Nanobody edits against an MmcB-related protein

The binder covers a surface built from a helix, neighbouring strands and loops, where hydrophobic side chains lie between acidic ones. The target is a DNA repair protein MmcB-related protein from Alphaproteobacteria, possibly a single domain of it.

Target sequence: MTRGAARLFEDLGCAVVTEFTLANGRRADVAALAADGGISLVEVKSGVPDFRADAKWSEYLDFCDSLYFAVAPTFPLDLLPGAAICGVILADAWEATILRPAPVQRLAAARRRAMTIRIARVAASRLRAFTDPRL

Starting nanobody: QVQLQESGGGLVQPGGSLRLSCAASGSISSVYLMGWYRQPPGKQREWVATITSSGRTHYADSVKGRFAISRDNAKNTVYLQMNDLKPEDTAVYYCNAFRPPRTSWGQGTQVTVSS

The predicted pose of the binder on its target:
């Protein structure tokens, strides 16, 4: 599901970082940075137990303009937060689509700047580690 | 931001066909995921179909084999061909344009399937 969700946002013109750690220590499965600076976070939920175990998903709302849950077609959608809070992505291993678009709640300028810098630093660090691994 | 205008709704008998159109005020080129959603009477808005900029389509199970989404990027228009219409297809149909993180919605067009 993460690969499908990441590909969806890449095909829509976003730069994507997976397994992205926020300043509060939580890790988003996908962070997508749009060309205009818009930030979307995606949380992949593999099933009902996975969703119910995450009591703190609302903390992601402070770090994005839009929050999505990515779920398989069999997931009971009425367990997810409502349309006023998040969007829903329907995903498998390779593909994804928007089942329900997320509302936009714009980040404050300081938080947007911090998130943009953090995304850039994580991406640059991973690229350097991939291309010049240290022993 | 793109503005969307739907057309082509109306009253149709069961088994009939309609084609909905969604005209966009701006380019819906490679950065937009386009879709159709519907709101049946007294129910929440539900997903119907989406089409990627490359033309890949996805459908809700309830409409697979009966509905076809298409797009014409040169005309900035998205279509929903609806065949073999059923009373349960009665809804207000909305066009959607998704460009992360933002979405745009049309005003909606009524489709009524009744004998």
């Amino acid at each position: 599901m993460t690969r499908g969700a990441a590909r969806l946002f890449e095909d829509l013109g976003c730069a994507v970082v997976t397994e992205f750690t926020l300043a509060n220590g939580r890790r988003a499965d996908v962070a997508a940075l749009a060309a205009d600076g818009g930030i979307s976070l995606v949380e992949v939920k593999s099933g009902v137990p996975d969703f119910r175990a995450d009591a703190k998903w609302s903390e992601y709302l402070d770090f994005c303009d839009s929050l999505y849950f990515a779920v398989a077609p069999t997931f009971p959608l009425d367990l997810l937060p409502g349309a006023a809070i998040c969007g829903v992505i329907l995903a498998d291993a390779w593909e994804a689509t928007i089942l329900r678009p997320a509302p936009v709640q714009r980040l404050a300028a300081a938080r947007r700047r911090a998130m943009t810098i953090r995304i850039a630093r994580v991406a640059a660090s991973r690229l350097r580690a991939f291309t010049d691994p240290r022993l | 931001q793109v503005q969307l205008q739907e057309s082509g709704g109306g009253l149709v008998q069961p088994g009939g066909s309609l084609r909905l159109s969604c005209a966009a005020s701006g380019s819906i080129s490679s950065v937009y995921l386009m879709g159709w959603y519907r709101q049946p009477p007294g129910k929440q808005r539900e997903w119907v179909a989406t089409i990627t900029s490359s033309g890949r389509t996805h459908y809700a199970d309830s409409v697979k084999g009966r509905f076809a989404i298409s797009r014409d990027n040169a005309k900035n228009t998205v279509y929903l061909q609806m065949n073999d219409l059923k009373p349960e297809d009665t809804a207000v149909y909305y066009c959607n344009a998704f460009r992360p993180p933002r979405t745009s919605w049309g005003q909606g067009t009524q489709v009524t399937v009744s004998s």

All structures and binding effects here are computed, and only experiments could confirm them. Numbering is sequential along each chain, with no antibody scheme applied.

At the start, the binder's CDR1 and CDR3 cover the target's helix around F9 and L12, with CDR3 extending to D36. CDR2 faces target E95 and T97, and the framework lies along target I98 to P101. Edits always name binder residues. Each mutant is made from, and compared with, the current lead, the best design so far.

1. Problem: What does H58->S do in CDR2? Solution: It is expected to reduce affinity greatly. H58 hydrogen-bonds to target E95 and packs against T97. Serine is probably too short to do both, and the mutant cannot be placed reliably on the target.

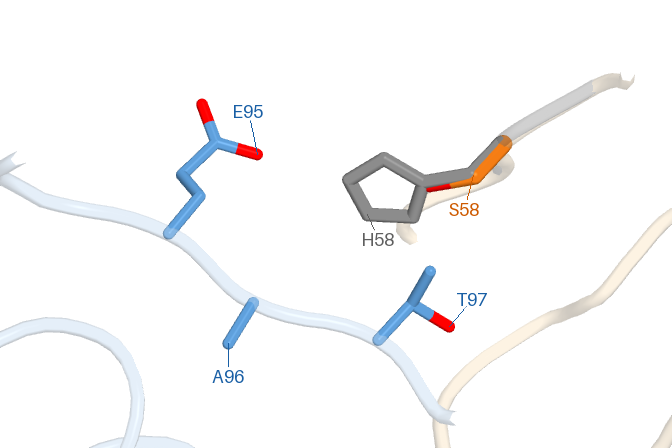
H58->S overlaid on the lead's pose near target E95 and T97, with the old side chain gray, the new one orange and target residues blue. Each close-up shows one of several predicted models, with close polar atoms joined by dashes; the text follows the consensus of the predictions, so the two can differ.

2. Problem: How does N96->H + R102->K fare in CDR3? Solution: The pair comes out behind in the prediction. N96 only grazes target P101, while R102 forms a salt bridge with target D36 but sits near the like-charged R106. Lysine keeps the positive charge, yet the binding mode becomes uncertain, and either edit could be responsible.

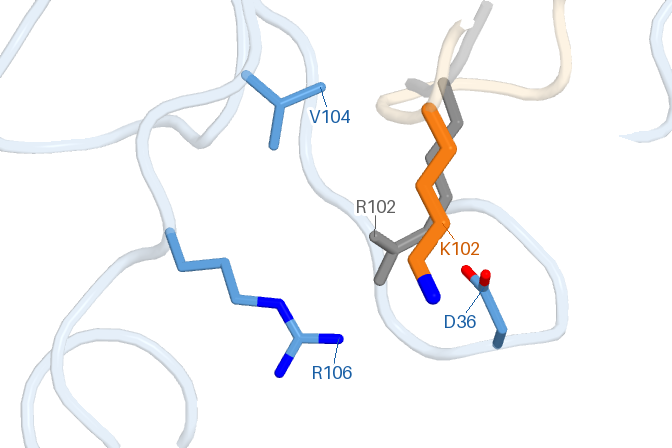
R102->K beside target D36, V104 and R106.

3. Problem: What follows from L33->Y + F98->L, in CDR1 and CDR3? Solution: Predicted affinity falls sharply. Both original residues press against target L12 and I98, and F98 also reaches Y68. Enlarging one while shrinking the other may spoil this hydrophobic fit, and no dependable pose emerges.

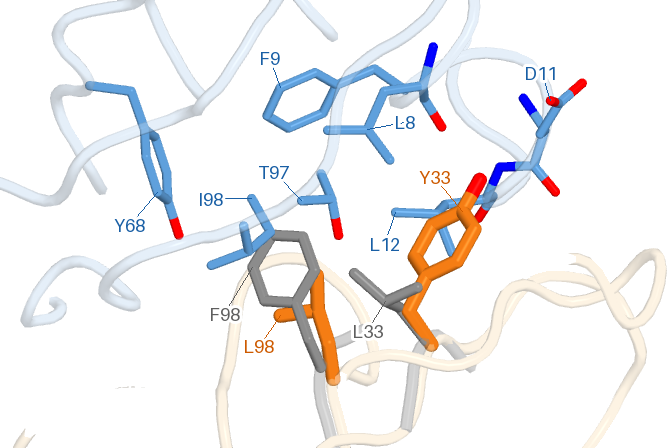
L33->Y + F98->L overlaid on the lead's pose near target L12, Y68 and I98.

4. Problem: Does S30->N + P101->T, in CDR1 and CDR3, help? Solution: This mutant lands far behind in the prediction. S30 just brushes target D11, whereas the binder's P101 rests against target G38 and D65. Losing proline's rigidity could explain the unsettled pose, though the edits are not separated.

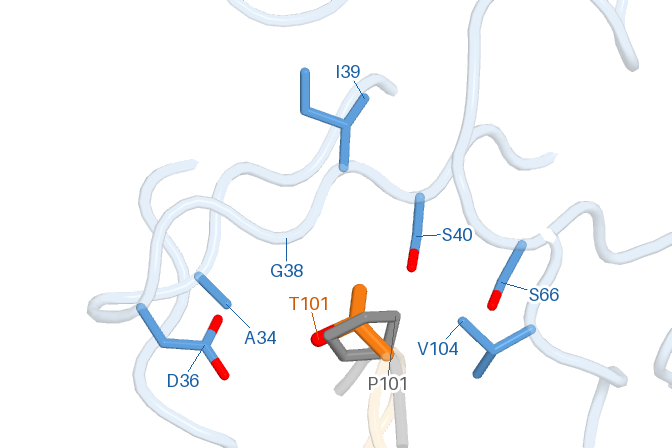
P101->T near target G38, I39 and S66.

5. Problem: What about Y32->L alone in CDR1? Solution: A large loss of affinity is expected. Y32 hardly meets target L12, so its contacts do not explain why the pose becomes unreliable. The ring may instead support the binder's own loops.

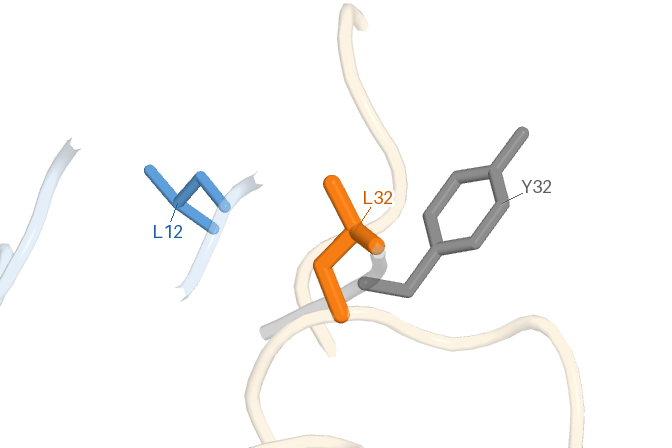
Y32->L beside target L12.

6. Problem: How does V31->T + F98->H, in CDR1 and CDR3, compare? Solution: It trails far behind in the prediction, with no clear placement. V31 lightly touches target L12, and F98 sits against L12, Y68 and I98. Both edits add polarity, which plausibly suits this greasy patch poorly.

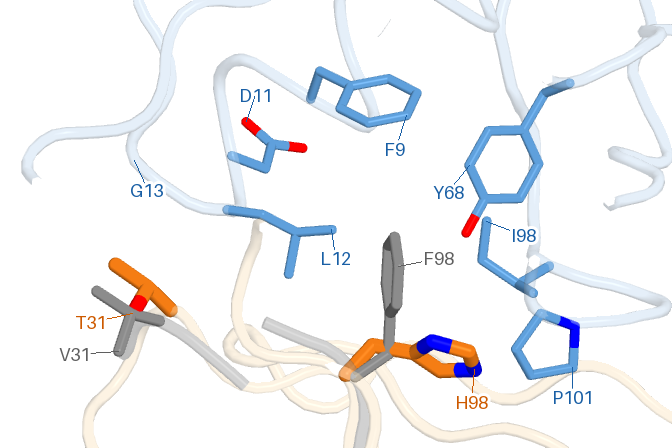
V31->T + F98->H overlaid on the lead's pose near target L12, Y68 and I98.

7. Problem: What is the effect of H58->F + R102->H, in CDR2 and CDR3? Solution: The pair is expected to reduce affinity. Phenylalanine cannot reproduce H58's hydrogen bond to target E95, and a mostly neutral histidine is unlikely to keep the salt bridge to target D36. Either loss might account for the doubtful pose.

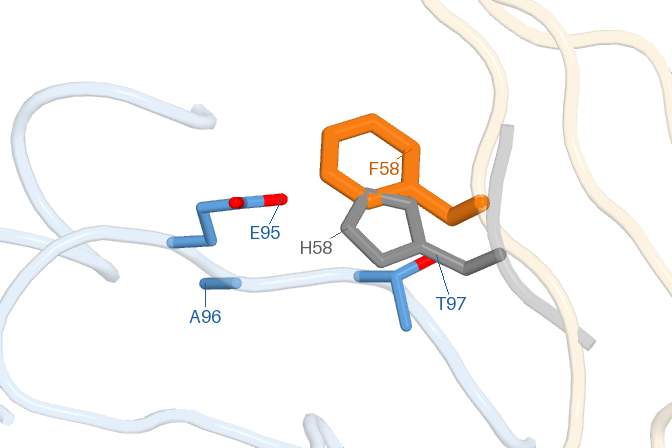
H58->F beside target E95 and T97.

8. Problem: Where does Y32->L + L33->A in CDR1 leave the design? Solution: Far behind in the prediction, without a trustworthy pose. Alanine would give up much of L33's packing against target L12 and I98. However, Y32->L is already very costly alone, so alanine's share is unknown.

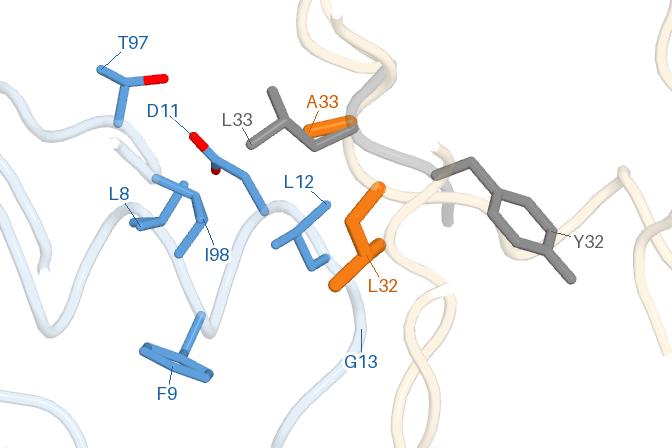
Y32->L + L33->A overlaid on the lead's pose near target L12 and I98.

9. Problem: What does R102->W do in CDR3? Solution: It is expected to enhance affinity greatly, and the mutant becomes the current lead. Tryptophan replaces the salt bridge to target D36 with a hydrogen bond and packs against G38, D65, V104 and R106. The gain probably comes from this broad ring contact and from removing the repulsion with R106.

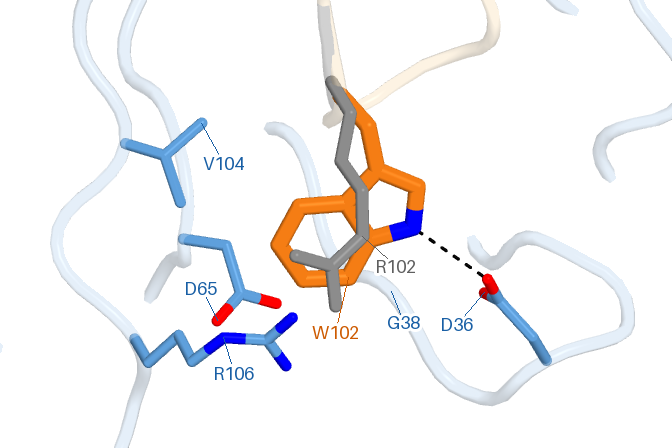
R102->W among target D36, G38, D65, V104 and R106.

10. Problem: How does P100->N fare in CDR3? Solution: Predicted affinity drops steeply. P100 nestles against target F9, L12 and C14. Asparagine brings a polar amide to this nonpolar site and loosens the backbone, which may be why no convincing pose is found.

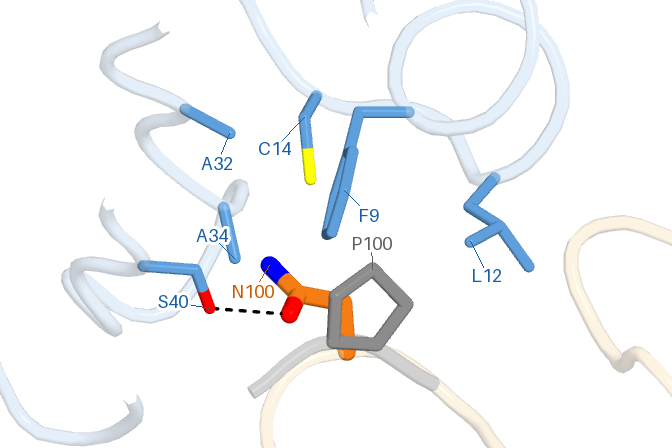
P100->N near target F9, L12 and C14.

11. Problem: What happens with F98->M in CDR3? Solution: The prediction is about level, and the current lead stays. In that lead, F98 contacts target F9, L12, Y68 and I98. Methionine keeps Y68 and I98 and gains target P101, but gives up F9 and L12, while binder P100 loses target C14. A long, flexible hydrophobic chain seems an adequate substitute.

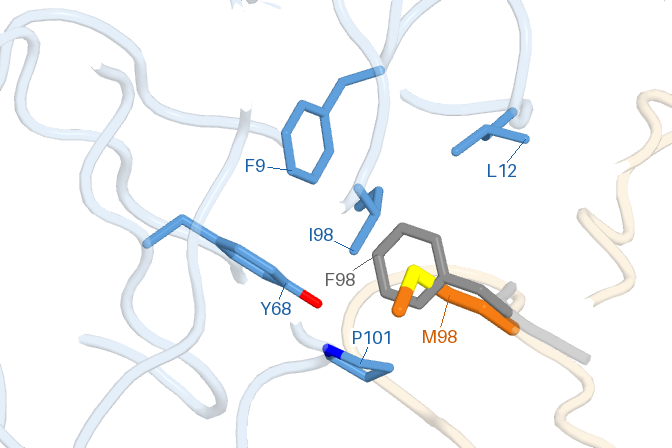
F98->M among target F9, L12, Y68, I98 and P101.

12. Problem: Does P101->N in CDR3 help? Solution: It is expected to reduce affinity severely. The lead's proline fits against target G38, I39 and D65, and its backbone hydrogen-bonds to S66. With asparagine the placement is uncertain, suggesting that the ring holds the loop in shape for these contacts.

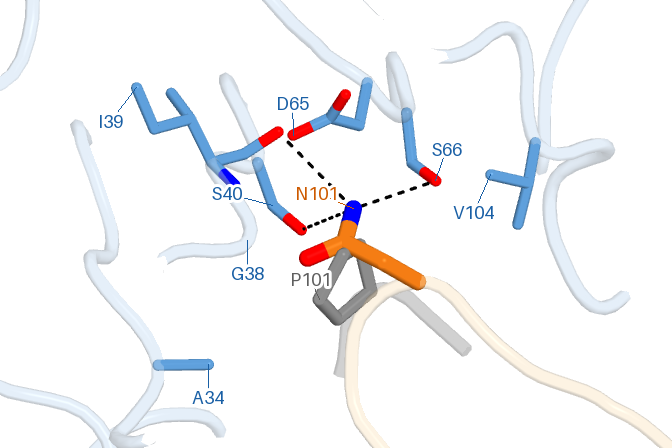
P101->N near target G38, I39, D65 and S66.

13. Problem: How does V31->L + R56->Y, in CDR1 and CDR2, compare? Solution: It comes out ahead in the prediction, and both edits enter the current lead. R56 had slipped to marginal contact with target E95, whereas tyrosine hydrogen-bonds to it and packs against it. L31 only skims target L12 and G13, where valine packed against L12. The firmer hold on E95 may explain the gain, but neither edit is tested alone.

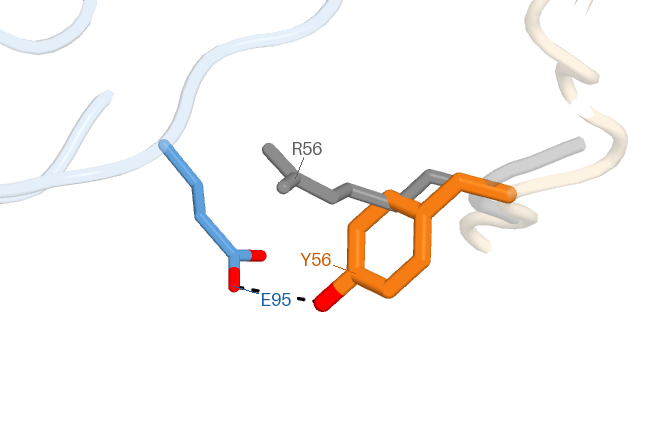
R56->Y beside target E95.

14. Problem: What follows from L33->F + Y56->P, in CDR1 and CDR2? Solution: A large reduction in affinity is expected, and the pose is unresolved. Phenylalanine may crowd leucine's place against target L12 and I98. Proline cannot donate tyrosine's hydrogen bond to target E95 and may also distort the loop.

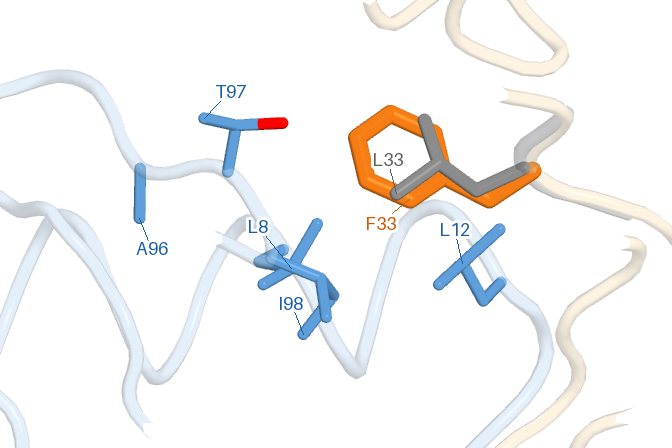
L33->F overlaid on the lead's pose near target L12 and I98.

15. Problem: What about Y32->R + P101->R, in CDR1 and CDR3? Solution: The mutant falls far behind in the prediction and has no reliable placement. It loses the tyrosine at the edge of target L12 and the proline against target G38, I39 and D65. Each position has already proved sensitive alone, so both edits may contribute.

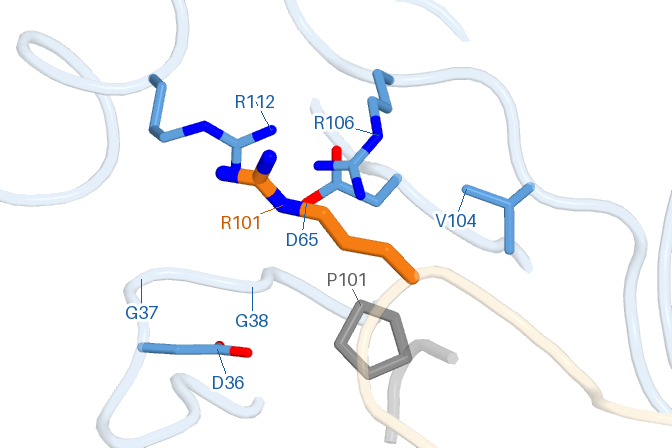
P101->R overlaid on the lead's pose near target D36, G38, D65 and R106.

16. Problem: How does S30->W + Y56->N, in CDR1 and CDR2, fare? Solution: Predicted affinity is much lower. Neither new residue keeps a lasting hold on the target, so the light touch on D11 and the bond to E95 disappear. Binder W47 also loses target L90, and binder H58 loses its packing on target T97. Asparagine may be too short, though tryptophan could also be responsible.

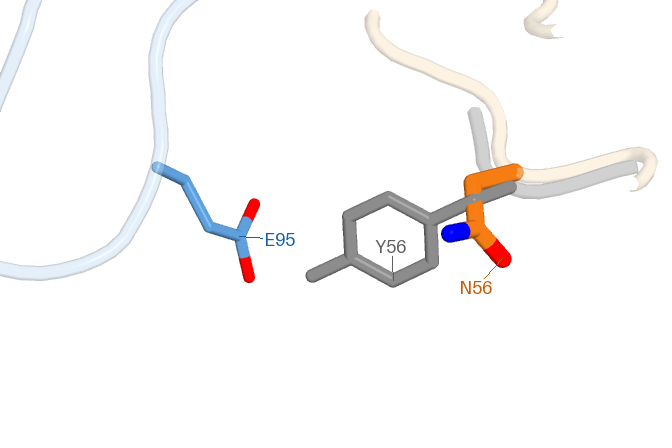
Y56->N near target E95.

17. Problem: What does F98->A + T103->E do in CDR3? Solution: It is expected to reduce affinity markedly. Alanine removes the ring lying against target F9, L12, Y68 and I98, and glutamate puts a charge where threonine meets target P101. Either could underlie the ill-defined pose.

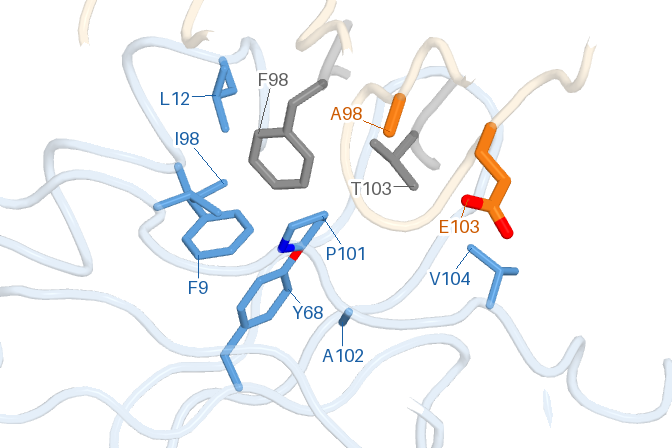
F98->A + T103->E near target F9, L12, Y68, I98 and P101.

18. Problem: How does S54->K + Y56->R in CDR2 compare? Solution: The pair is expected to enhance affinity, and it becomes the current lead. The restored arginine packs against target E95 and forms a salt bridge in place of tyrosine's hydrogen bond. K54 just reaches target D11, where serine had no lasting target contact. Added positive charge near these acids plausibly helps, though the credit cannot be divided.

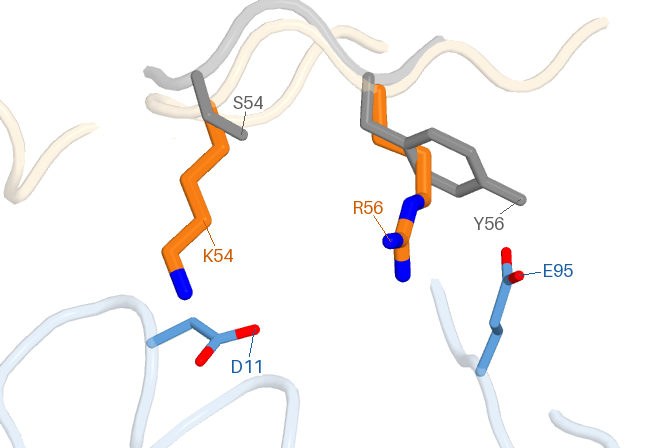
S54->K + Y56->R near target D11 and E95.

The best design overall is mutant 18, which carries V31->L + S54->K + R102->W relative to the start. It comes out far ahead of the starting nanobody in the prediction, with a confidently modelled interface.

Final sequence: QVQLQESGGGLVQPGGSLRLSCAASGSISSLYLMGWYRQPPGKQREWVATITSKGRTHYADSVKGRFAISRDNAKNTVYLQMNDLKPEDTAVYYCNAFRPPWTSWGQGTQVTVSS

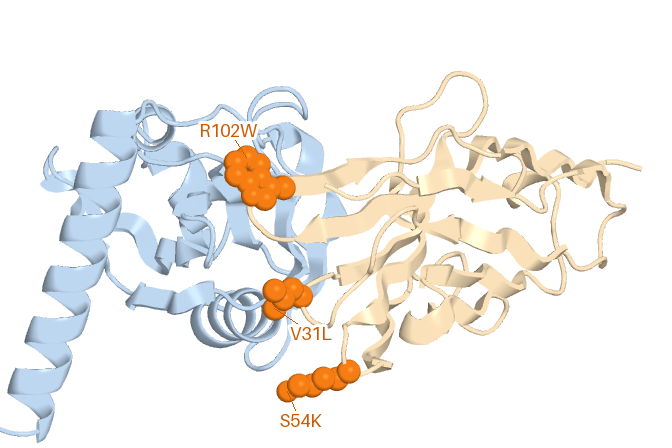
The whole final complex, with the target pale blue, the binder pale orange and side chains that differ from the start as orange spheres.

For the target's hydrophobic patch of F9, L12, C14, Y68 and I98, the predictions favor nonpolar binder residues: leucine at 33, phenylalanine or methionine at 98, and proline at 100. They also favor proline at 101 and tyrosine at 32, despite the latter's slight contact. Beside target D36 and R106, they prefer tryptophan to arginine at 102, while binder R99 supplies a salt bridge to D36 in the final model.

Target E95 appears best served by histidine at 58 and a long hydrogen-bond donor at 56, either tyrosine or arginine, the latter scoring best alongside K54. Binder Y37, W47, T50 and W105, never edited, hold the target's stretch from T97 to P101.

The predictions argue against replacing either CDR3 proline, swapping Y32 for leucine or shortening H58 to serine. Less certainly, because the edits came in pairs, they disfavor resizing L33 and placing small or polar side chains at 98.